The target was a GGDEF domain-containing protein from Marinitoga.

Target sequence: MMDLDKFKKINDAFGHNIGDRILIELSKILRRNLRKIDFVFRWGGDEFLIILPNTNLKSAIKVAHKLKKIILLDKNLKNITASIGLTVYNGENIDEIINIADTALYNSKNSGRNKIFFYQRGEFFESEKHS

Starting antibody Fv, numbered sequentially along each chain: VH: EVQLVESGAEVKKPGASVKVSCKASGYTFTDSAIHWVRQAPGQRLEWMGWIIFLLGLIKYSQKFQDRVTITRDTSASTAYMELSSLRSEDTAIYYCARGRLDLDSSGVYHISFALEYWGQGTLVTVSS VL: QSALTQPASVSGSPGQSITISCTGTSSDIGYYNYVSWFQQHPGKAPKLMLYDVSKRSSGVSSRFSGSKSGNTASLTISGLQAEDEADYYCSSFNRPFLAVFGGGTKLTVL

This is the structural model for those sequences.
Amino acid sequence: MMDLDKFKKINDAFGHNIGDRILIELSKILRRNLRKIDFVFRWGGDEFLIILPNTNLKSAIKVAHKLKKIILLDKNLKNITASIGLTVYNGENIDEIINIADTALYNSKNSGRNKIFFYQRGEFFESEKHS
Amino acid sequence: EVQLVESGAEVKKPGASVKVSCKASGYTFTDSAIHWVRQAPGQRLEWMGWIIFLLGLIKYSQKFQDRVTITRDTSASTAYMELSSLRSEDTAIYYCARGRLDLDSSGVYHISFALEYWGQGTLVTVSS
Amino acid sequence: QSALTQPASVSGSPGQSITISCTGTSSDIGYYNYVSWFQQHPGKAPKLMLYDVSKRSSGVSSRFSGSKSGNTASLTISGLQAEDEADYYCSSFNRPFLAVFGGGTKLTVL
């Protein structure tokens, strides 16, 4: 689960045309930096669900950090940041994955935004910044 | 022509389970989501959950998550909803409905709640 | 999961305009534009009238219009006709991929 931080303020400050271009550029960035087998879903204007088949927790965290860094550094995205919540379930039952990932996203937003939280062993953790 | 055809009415006893099917035709089944919505006699609509067919990705309402199981059979273009541990208050008409899932030119799926097509409804009666 | 608030009933005379309100939170109606409206006649499945706040479903009369202000969405039916007598439900699709319906509004054409 990924949500653009302060996207409404971008629309208010720069107008909806600029906001729409930011979303188009973000969609291109996500698609270019993910595998063909990966899925990207968008709703709510600025919210994204990304599904990484055959990917363990460590690899998913690396992808999340990569995406967050690329989004922050892209000149066309007006220095917008992203908050990310992620999980890896046991692979046999995906019906709760969205709830857990959304709770991790909520923790990221409430901890100051521009963060990555993940679920492991019944607990939520902030993922530390990588260089 | 898009159609959703549900299985026939069922009469069940308390504690049993019921499995309702929803067969889709007239569109590419993998590019859609199926929602399950019920309505008890004289009551409001209640959303139970949905499934995205492409991935088998499922989401449940908190009210029903402990008793509902949504599944699919892609080769049969059919979604299923199973409700277990039935009670008398589960007596209702159970609908399936198709939601939009549009793939844009960037390869991103856009999810909307435009439940355009509804099944005819399946009456499930729970009596002792 | 929270429910959206609708008036229990509204009424109008043929040819008049009526408005049905649907109130939620900033996180379901105020922020998002995923409000849908459904018409349901007795014994029938719901029919989608509007989606994305104001977009009409295929084959829906232009007499049906939708809007949103703050945390309240509105369905307006102009040129009221006898066949418009039905139950009307609003719905929202919010985080994380959860849907919720309003309690429904019974429209009576006098």
């Amino acid at each position: 689960m990924m949500d653009l931080d302060k996207f409404k303020k971008i629309n208010d400050a720069f107008g909806h045309n600029i906001g729409d271009r930011i979303l188009i550029e973000l969609s291109k960035i996500l698609r270019r930096n993910l595998r063909k087998i990966d899925f990207v879903f968008r709703w709510g204007g600025d919210e994204f669900l990304i599904i990484l088949p055959n990917t363990n927790l460590k690899s998913a965290i690396k992808v999340a950090h990569k995406l967050k860094k690329i989004i922050l550094l892209d000149k066309n995205l007006k220095n917008i940041t992203a908050s990310i919540g992620l999980t890896v379930y046991n692979g046999e039952n995906i019906d709760e994955i969205i709830n857990i990932a959304d709770t991790a996203l909520y923790n990221s937003k409430n901890s100051g935004r521009n963060k990555i939280f993940f679920y492991q062993r019944g607990e939520f953790f902030e993922s530390e910044k990588h260089s | 022509e898009v159609q959703l055809v549900e299985s026939g009415a069922e009469v069940k006893k308390p504690g049993a389970s019921v499995k309702v099917s929803c067969k889709a035709s007239g569109y590419t089944f993998t590019d859609s989501a199926i929602h399950w919505v019920r309505q008890a006699p004289g009551q409001r609509l209640e959303w139970m959950g949905w499934i995205i067919f492409l991935l088998g990705l499922i989401k449940y309402s908190q009210k029903f998550q402990d008793r509902v199981t949504i599944t699919r059979d892609t080769s049969a273009s059919t979604a299923y909803m199973e409700l277990s541990s039935l009670r008398s208050e589960d007596t209702a008409i159970y609908y399936c409905a198709r939601g939009r899932l549009d793939l844009d030119s960037s390869g991103v799926y856009h999810i909307s709640f435009a439940l355009e097509y509804w099944g005819q409804g399946t009456l499930v009666t729970v009596s002792s | 999961q929270s429910a959206l608030t609708q008036p229990a009933s509204v009424s109008g005379s043929p040819g008049q305009s009526i408005t049905i309100s649907c109130t939620g939170t900033s996180s379901d109606i105020g922020y998002y534009n995923y409000v849908s409206w459904f018409q349901q006649h007795p014994g029938k499945a719901p029919k989608l009238m509007l989606y994305d706040v104001s977009k009409r479903s295929s084959g829906v009369s232009s007499r049906f219009s939708g809007s949103k202000s703050g945390n309240t969405a509105s369905l307006t039916i102009s040129g009221l006709q006898a066949e418009d007598e039905a139950d009307y439900y609003c719905s929202s699709f919010n985080r994380p991929f959860l849907a919720v319906f309003g309690g429904g509004t019974k429209l009576t054409v006098l």

All structures and binding effects here were predicted from modelled interfaces, and none was measured.

The first mutant changed VH His110 to Asn and VL Pro96 to Asn. The histidine had rested against target Arg42, while the proline had grazed target Trp43 and the helix around Ile98. Should both be adopted, the prediction ran, the target would be held about equally tightly, so the starting design remained the incumbent. Asn110 still met Arg42 and Asn96 made no lasting contact, suggesting that neither original side chain was essential.

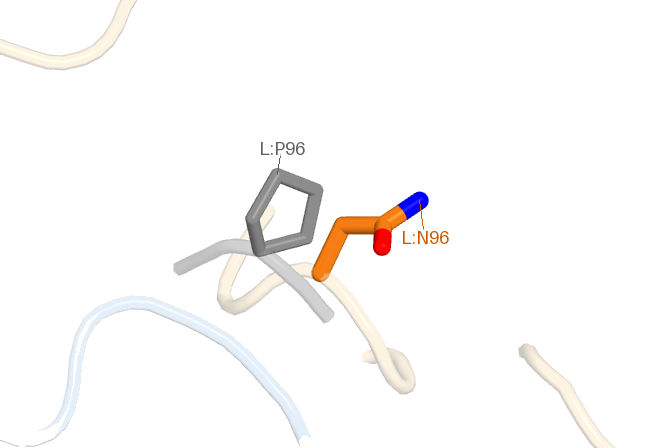
VL Pro96 to Asn, with the old binder overlaid on the new pose, the old side chain gray and the new orange; target residues, blue in the close-ups, are too distant to appear here. In every panel, a dashed line is a polar contact in that particular model; a bond that most other predictions lack is treated as absent in the text.

Next came VH Leu54 to Arg, Gly56 to Ser and Gly107 to Thr. The leucine had lain against target Phe39, and the glycines had brushed target Ile94 and Arg31, respectively. The predicted verdict on binding: greatly worsened. The complex could not be modelled reliably, although a charge beside Phe39 was one plausible liability.

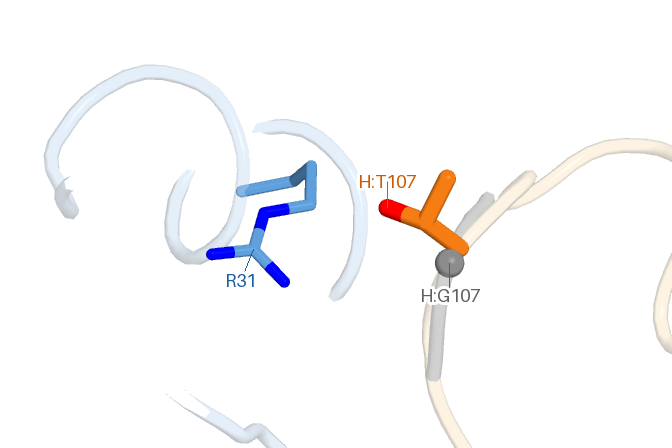
VH Gly107 to Thr, beside target Arg31.

Another mutant took VH Leu54 to Glu and VL Arg95 to Phe. The leucine had touched target Phe39, and the arginine had formed salt bridges with target Asp3 and Glu47. What followed for predicted binding was impairment, with no dependable pose. Either charging a hydrophobic contact or removing the acids' partner could have been responsible.

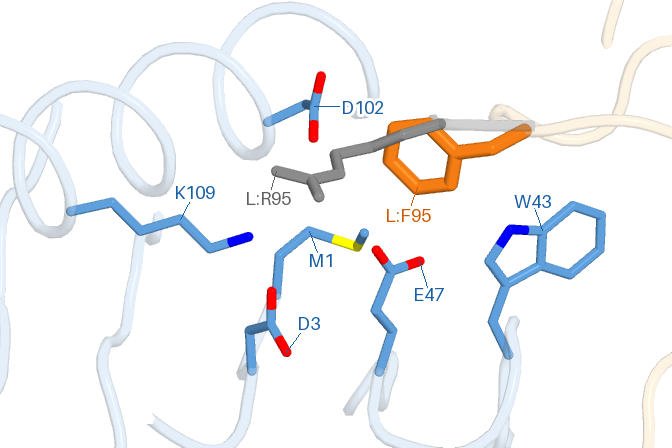
VL Arg95 to Phe, near target Asp3, Trp43, Glu47 and Asp102.

VH Leu101 to Val was then combined with VL Tyr31 to His and Pro96 to Asn. Leu101 had leaned on target Phe41, Tyr31 had hydrogen-bonded to target Asp46, and Pro96 had made only glancing contacts. This mutant was predicted to perform like the incumbent, which stayed. The shorter valine scarcely reached Phe41 and the other two lost touch with the target, so the original contacts were probably modest contributors.

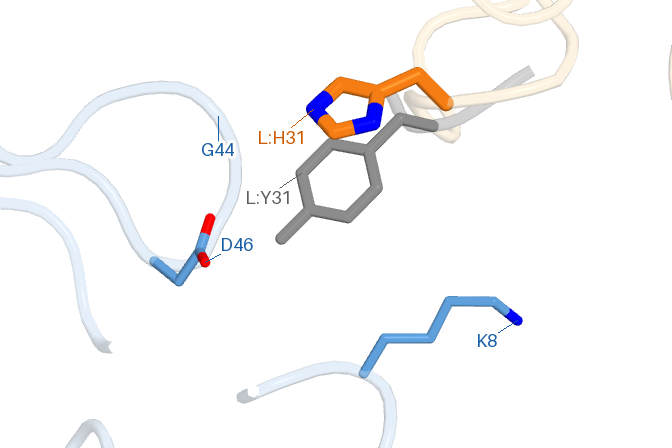
VL Tyr31 to His, near target Lys8, Gly44 and Asp46.

The next replacements were VH Ile58 to Thr, which had skimmed target Ile94 and Asp95, and VL Asn94 to Gln, which had skimmed target Trp43. With both adopted, the modelled grip was about as tight as before, and the incumbent stood. Thr58 remained marginal and Gln94 made no regular contact, as might be expected at the rim of an interface.

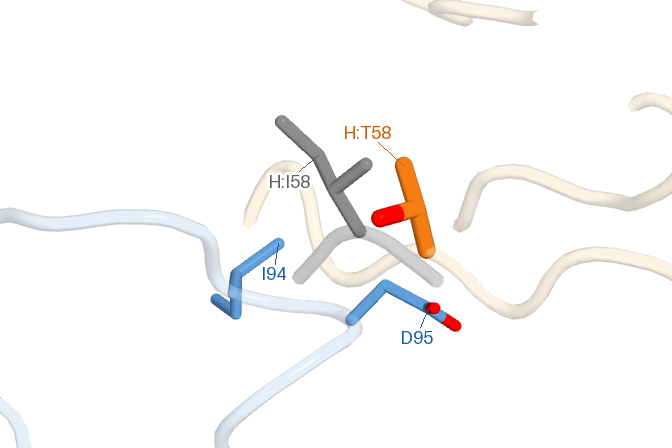
VH Ile58 to Thr, beside target Ile94 and Asp95.

Then came VH Leu55 to Gly with VL Pro96 to Gly and Phe97 to Lys. Leu55 had nestled among target Phe39, Phe41 and Ile51, Phe97 had met target Trp43, Leu49 and Ile98, and Pro96 had been peripheral. The computed binding verdict: worsened. No trustworthy pose emerged. The glycines may have removed hydrophobic contact and loosened two loops, but the three effects could not be separated.

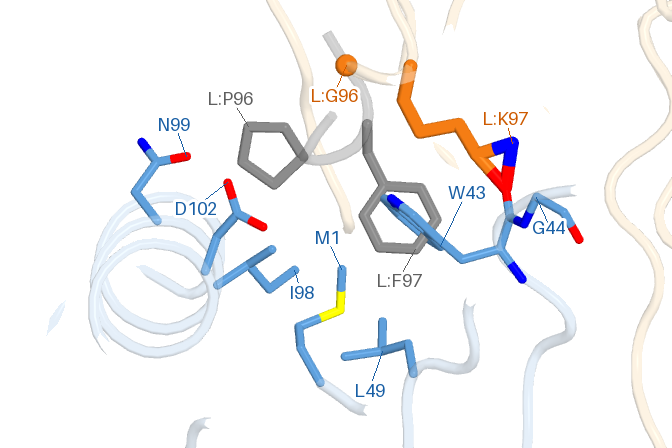
VL Phe97 to Lys and Pro96 to Gly, near target Trp43, Leu49 and Ile98.

The binder was next changed by VH Leu55 to Phe, Gly56 to Tyr and Val108 to Leu. Leu55 had contacted the target's Phe39 patch, Gly56 had grazed target Ile94, and Val108 had fitted against target Ser27 and Val40 through Arg42. The predicted consequence was severe impairment, and the pose was uncertain. Every side chain had grown, so crowding was a reasonable guess.

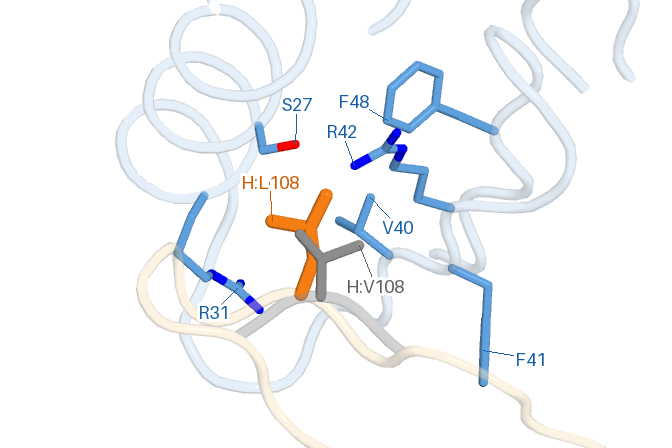
VH Val108 to Leu, among target Ser27, Val40, Phe41 and Arg42.

Another mutant carried VH Ile52 to Met, VH Phe113 to Tyr and VL Tyr31 to Arg. Of the old residues, only Tyr31 had a steady contact, its hydrogen bond to target Asp46. In predicted binding, this mutant outperformed the incumbent, and all three replacements were carried forward. Met52 reached target Phe41, Arg31 formed salt bridges with target Asp3, Asp46 and Glu47, and Tyr113 stayed clear. A flexible hydrophobic chain on the aromatic ring and a positive charge among acids could both have helped.

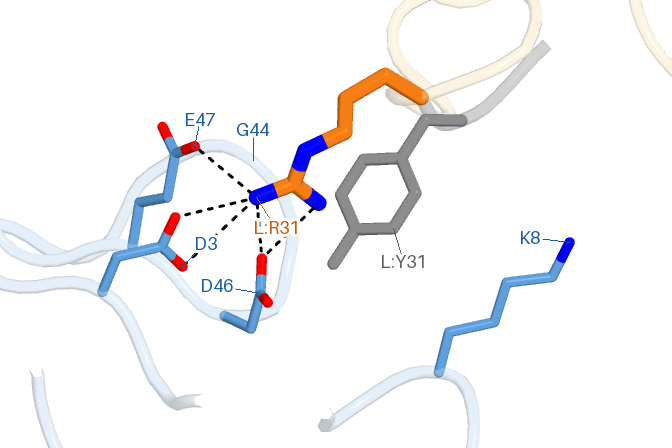
VL Tyr31 to Arg, near target Asp3, Asp46 and Glu47.

On that background came VH Leu57 to Phe, with VL Arg31 to Tyr and Tyr32 to Val. Leu57 had touched target Ile51, Arg31 had engaged the acids, and Tyr32 had covered target Trp43 and Gly44 while hydrogen-bonding to Glu47. Should these be adopted, the target was expected to be held more weakly. Phe57 found target Ile94 and Ile98, but both VL positions disengaged, and their lost polar contacts probably outweighed any gain.

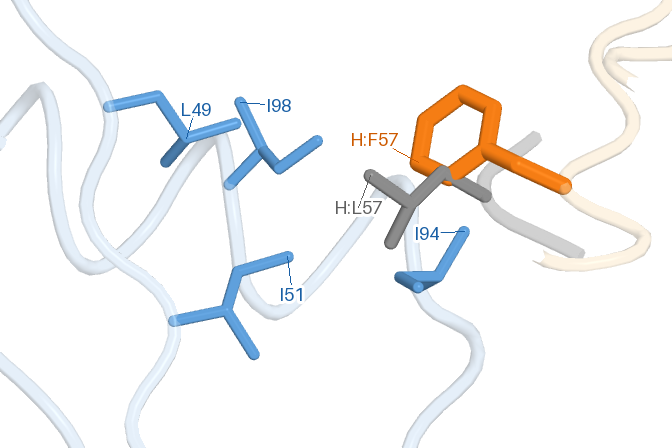
VH Leu57 to Phe, near target Leu49, Ile51, Ile94 and Ile98.

VH Tyr109 to Ile was paired with VL Tyr32 to Phe. Tyr109 had lain on target Phe41, its backbone hydrogen-bonded to those of target Val40 and Arg42, while Tyr32 had bonded to target Glu47. The modelled verdict: binding greatly worsened. Ile109 kept the backbone bonds and the Phe41 contact, whereas Phe32, lacking a hydroxyl, lost Glu47. That hydroxyl or the ring at 109 may have mattered.

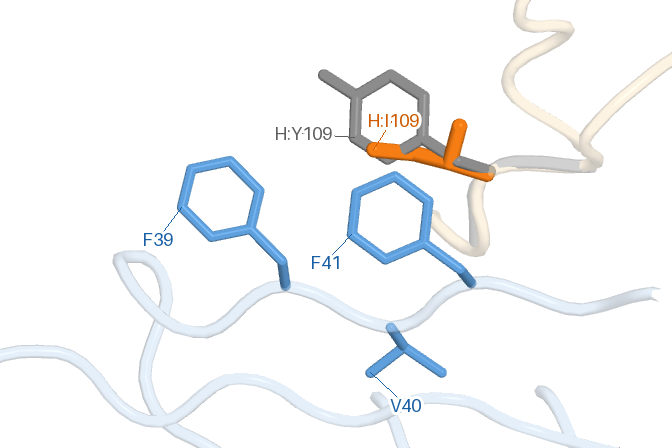
VH Tyr109 to Ile, beside target Phe39, Val40 and Phe41.

The following mutant had VH Gly107 to Ser, VH Tyr109 to His and VL Arg95 to His. Gly107 had brushed target Arg31, Tyr109 had run along the target's Phe41 strand, and Arg95 had bridged to target Asp3, Glu47 and Asp102. What followed was a large predicted impairment. Ser107 touched Arg31 and His109 kept the strand pairing, but His95 offered a hydrogen bond to Asp102 in place of the salt bridges. Being shorter and mostly uncharged, histidine probably suited those acids poorly.

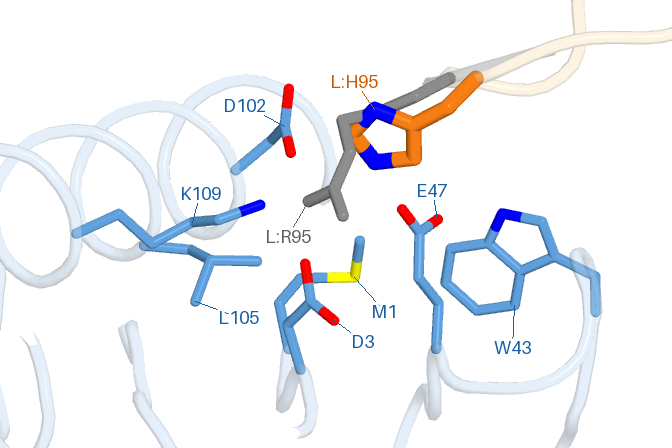
VL Arg95 to His, near target Asp3, Trp43, Glu47 and Asp102.

Next were VL Pro96 to Arg and Phe97 to Lys. The proline had contacted target Asp102, and the phenylalanine target Trp43, Leu49 and Ile98. The binder bearing both outperformed the incumbent in the predictions and took its place. Lys97 lay along Trp43 and hydrogen-bonded to its backbone, while Arg96 had no fixed partner. VH Leu57 also reached Trp43, although VL Arg31 lost its bridge to Glu47. Lysine's long, polar-tipped chain may have suited this spot, which would point to the glycines as the trouble in the earlier Lys97 mutant.

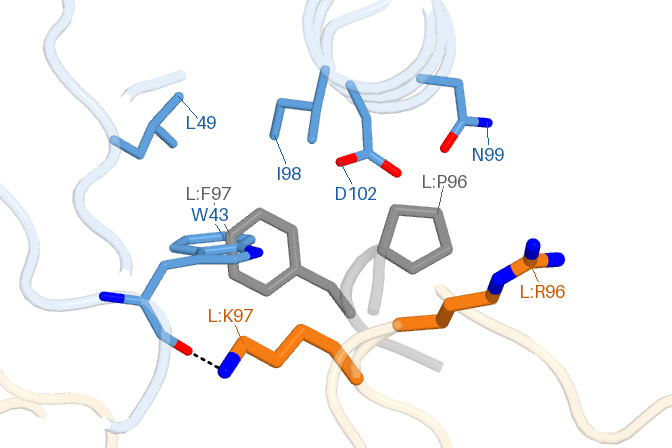
VL Phe97 to Lys and Pro96 to Arg, near target Trp43, Ile98 and Asp102.

Then came VH Met52 to Ile, VH Tyr113 to Phe and VL Lys97 to Phe, all reversions. Met52 had touched target Phe41, Lys97 had held target Trp43, and Tyr113 had no partner. With these adopted, the target was predicted to be held far more weakly. Ile52 lost Phe41, Phe97 exchanged the hydrogen bond for hydrophobic contacts, and the pose shifted. Since the starting design had these same residues, their effect may have depended on their surroundings, now including VL Arg96.

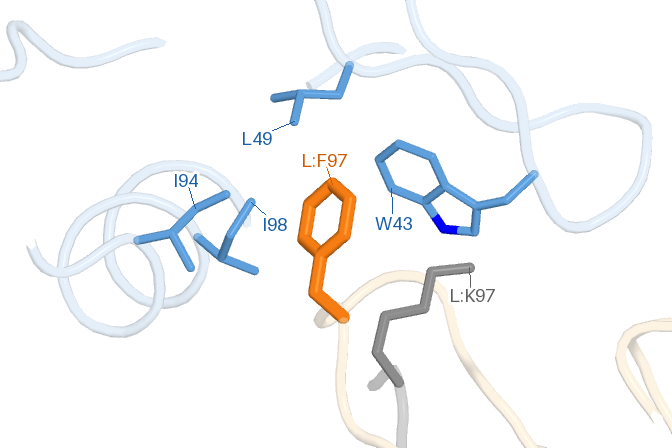
VL Lys97 to Phe, near target Trp43, Leu49, Ile94 and Ile98.

Another mutant combined VH Ser106 to Asn, Gly107 to Tyr and His110 to Asp. These had touched target Ser27, Arg31 (lightly) and Arg42, respectively. The predicted binding verdict: worsened. Asn106 added target Lys28 and Tyr107 made a backbone hydrogen bond to Arg31, but Asp110 hardly met Arg42 despite their opposite charges. VH Leu101 lost Phe41 and VH Val108 lost Arg42, so the loop probably sat less snugly.

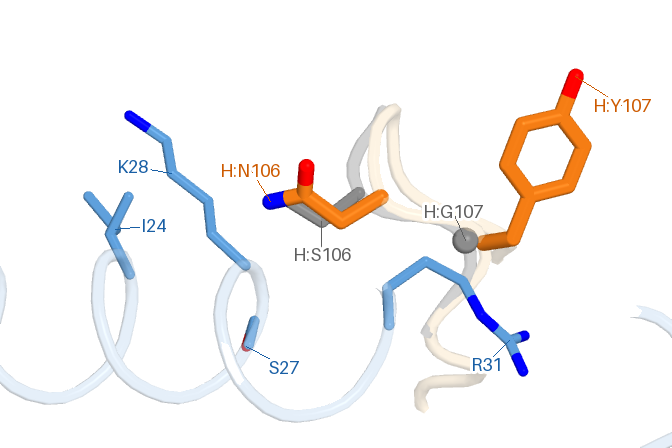
VH Ser106 to Asn and Gly107 to Tyr, beside target Ser27, Lys28 and Arg31.

The binder was also changed by VH Leu57 to Phe and Tyr109 to Leu. Leu57 had contacted target Trp43, Ile94 and Asp95, and Tyr109 had spanned target Phe39 and Phe41. The computed result was impaired binding. Phe57 traded Trp43 for Ile98, and Leu109 kept its backbone bonds but lost Phe39. VH Leu54 and Leu55 also shed contacts, suggesting poorer coverage of the hydrophobic patch.

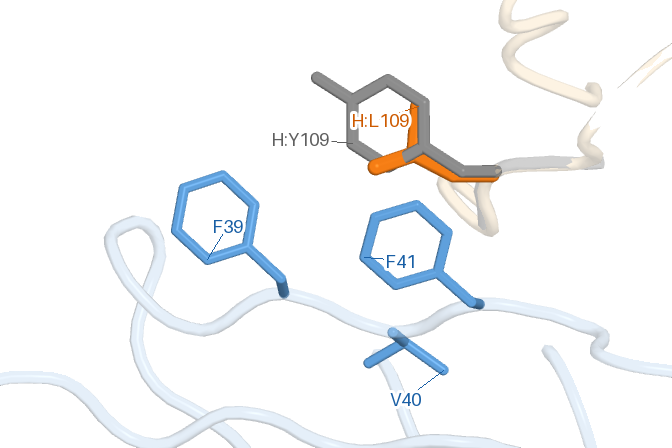
VH Tyr109 to Leu, beside target Phe39, Val40 and Phe41.

VH Ile111 to Tyr came with VL Tyr34 to Leu and Lys97 to Tyr. All three old residues had touched target Trp43, Tyr34 only faintly and Lys97 with a hydrogen bond. This mutant was predicted to underperform the incumbent by a wide margin. Tyr111 left Trp43 and paired with the backbone of target Arg42, Leu34 met target Gly44, and Tyr97 touched Trp43 and Met1 without the bond. The fit around the tryptophan had probably been disturbed.

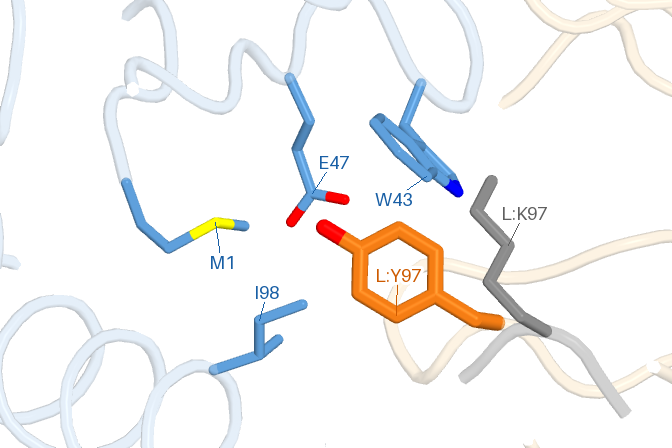
VL Lys97 to Tyr, near target Met1, Trp43, Glu47 and Ile98.

The best design overall thus carried VH Met52 and Tyr113 with VL Arg31, Arg96 and Lys97, and it was predicted to bind far better than the start.

Final sequence: VH: EVQLVESGAEVKKPGASVKVSCKASGYTFTDSAIHWVRQAPGQRLEWMGWIMFLLGLIKYSQKFQDRVTITRDTSASTAYMELSSLRSEDTAIYYCARGRLDLDSSGVYHISYALEYWGQGTLVTVSS VL: QSALTQPASVSGSPGQSITISCTGTSSDIGRYNYVSWFQQHPGKAPKLMLYDVSKRSSGVSSRFSGSKSGNTASLTISGLQAEDEADYYCSSFNRRKLAVFGGGTKLTVL

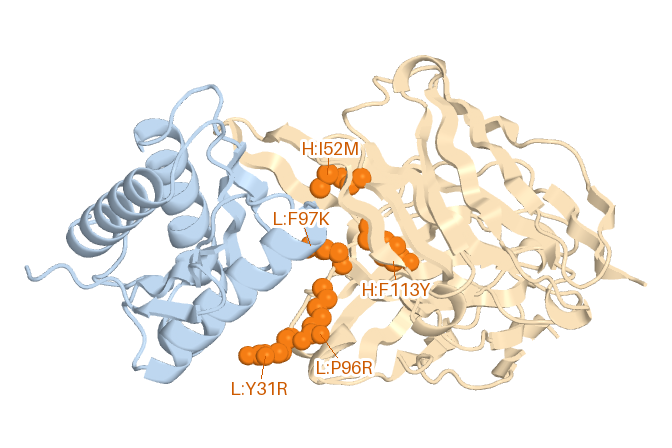
The final complex, with the target pale blue, the binder pale orange and the side chains that differ from the start as orange spheres.

What the predictions favored, first, was hydrophobic cover for target Phe39, Phe41 and Ile51, supplied by VH Met52, Leu54, Leu55 and Leu101. Along target Val40 to Arg42, they favored a compact Val at VH 108 and backbone pairing from VH 109, where every mutant lacking tyrosine fared worse even with the pairing intact.

Around target Trp43, they favored aliphatic side chains at VH 57 and 111, and a lysine at VL 97 able to reach the target backbone. The target's acids were best met by positive charge, with VL Arg95 on Glu47 and Asp102 and VH Lys59 on Asp95. VL Arg31 arrived with an improvement, but its salt bridges did not persist in the final model.

The predictions argued against charge at VH 54, glycine or extra bulk at VH 55, larger residues at VH 56, 57, 107 and 108, and giving up VL Tyr32, Arg95 or Lys97. Because every mutant combined replacements, these remained preferences inferred from groups of changes.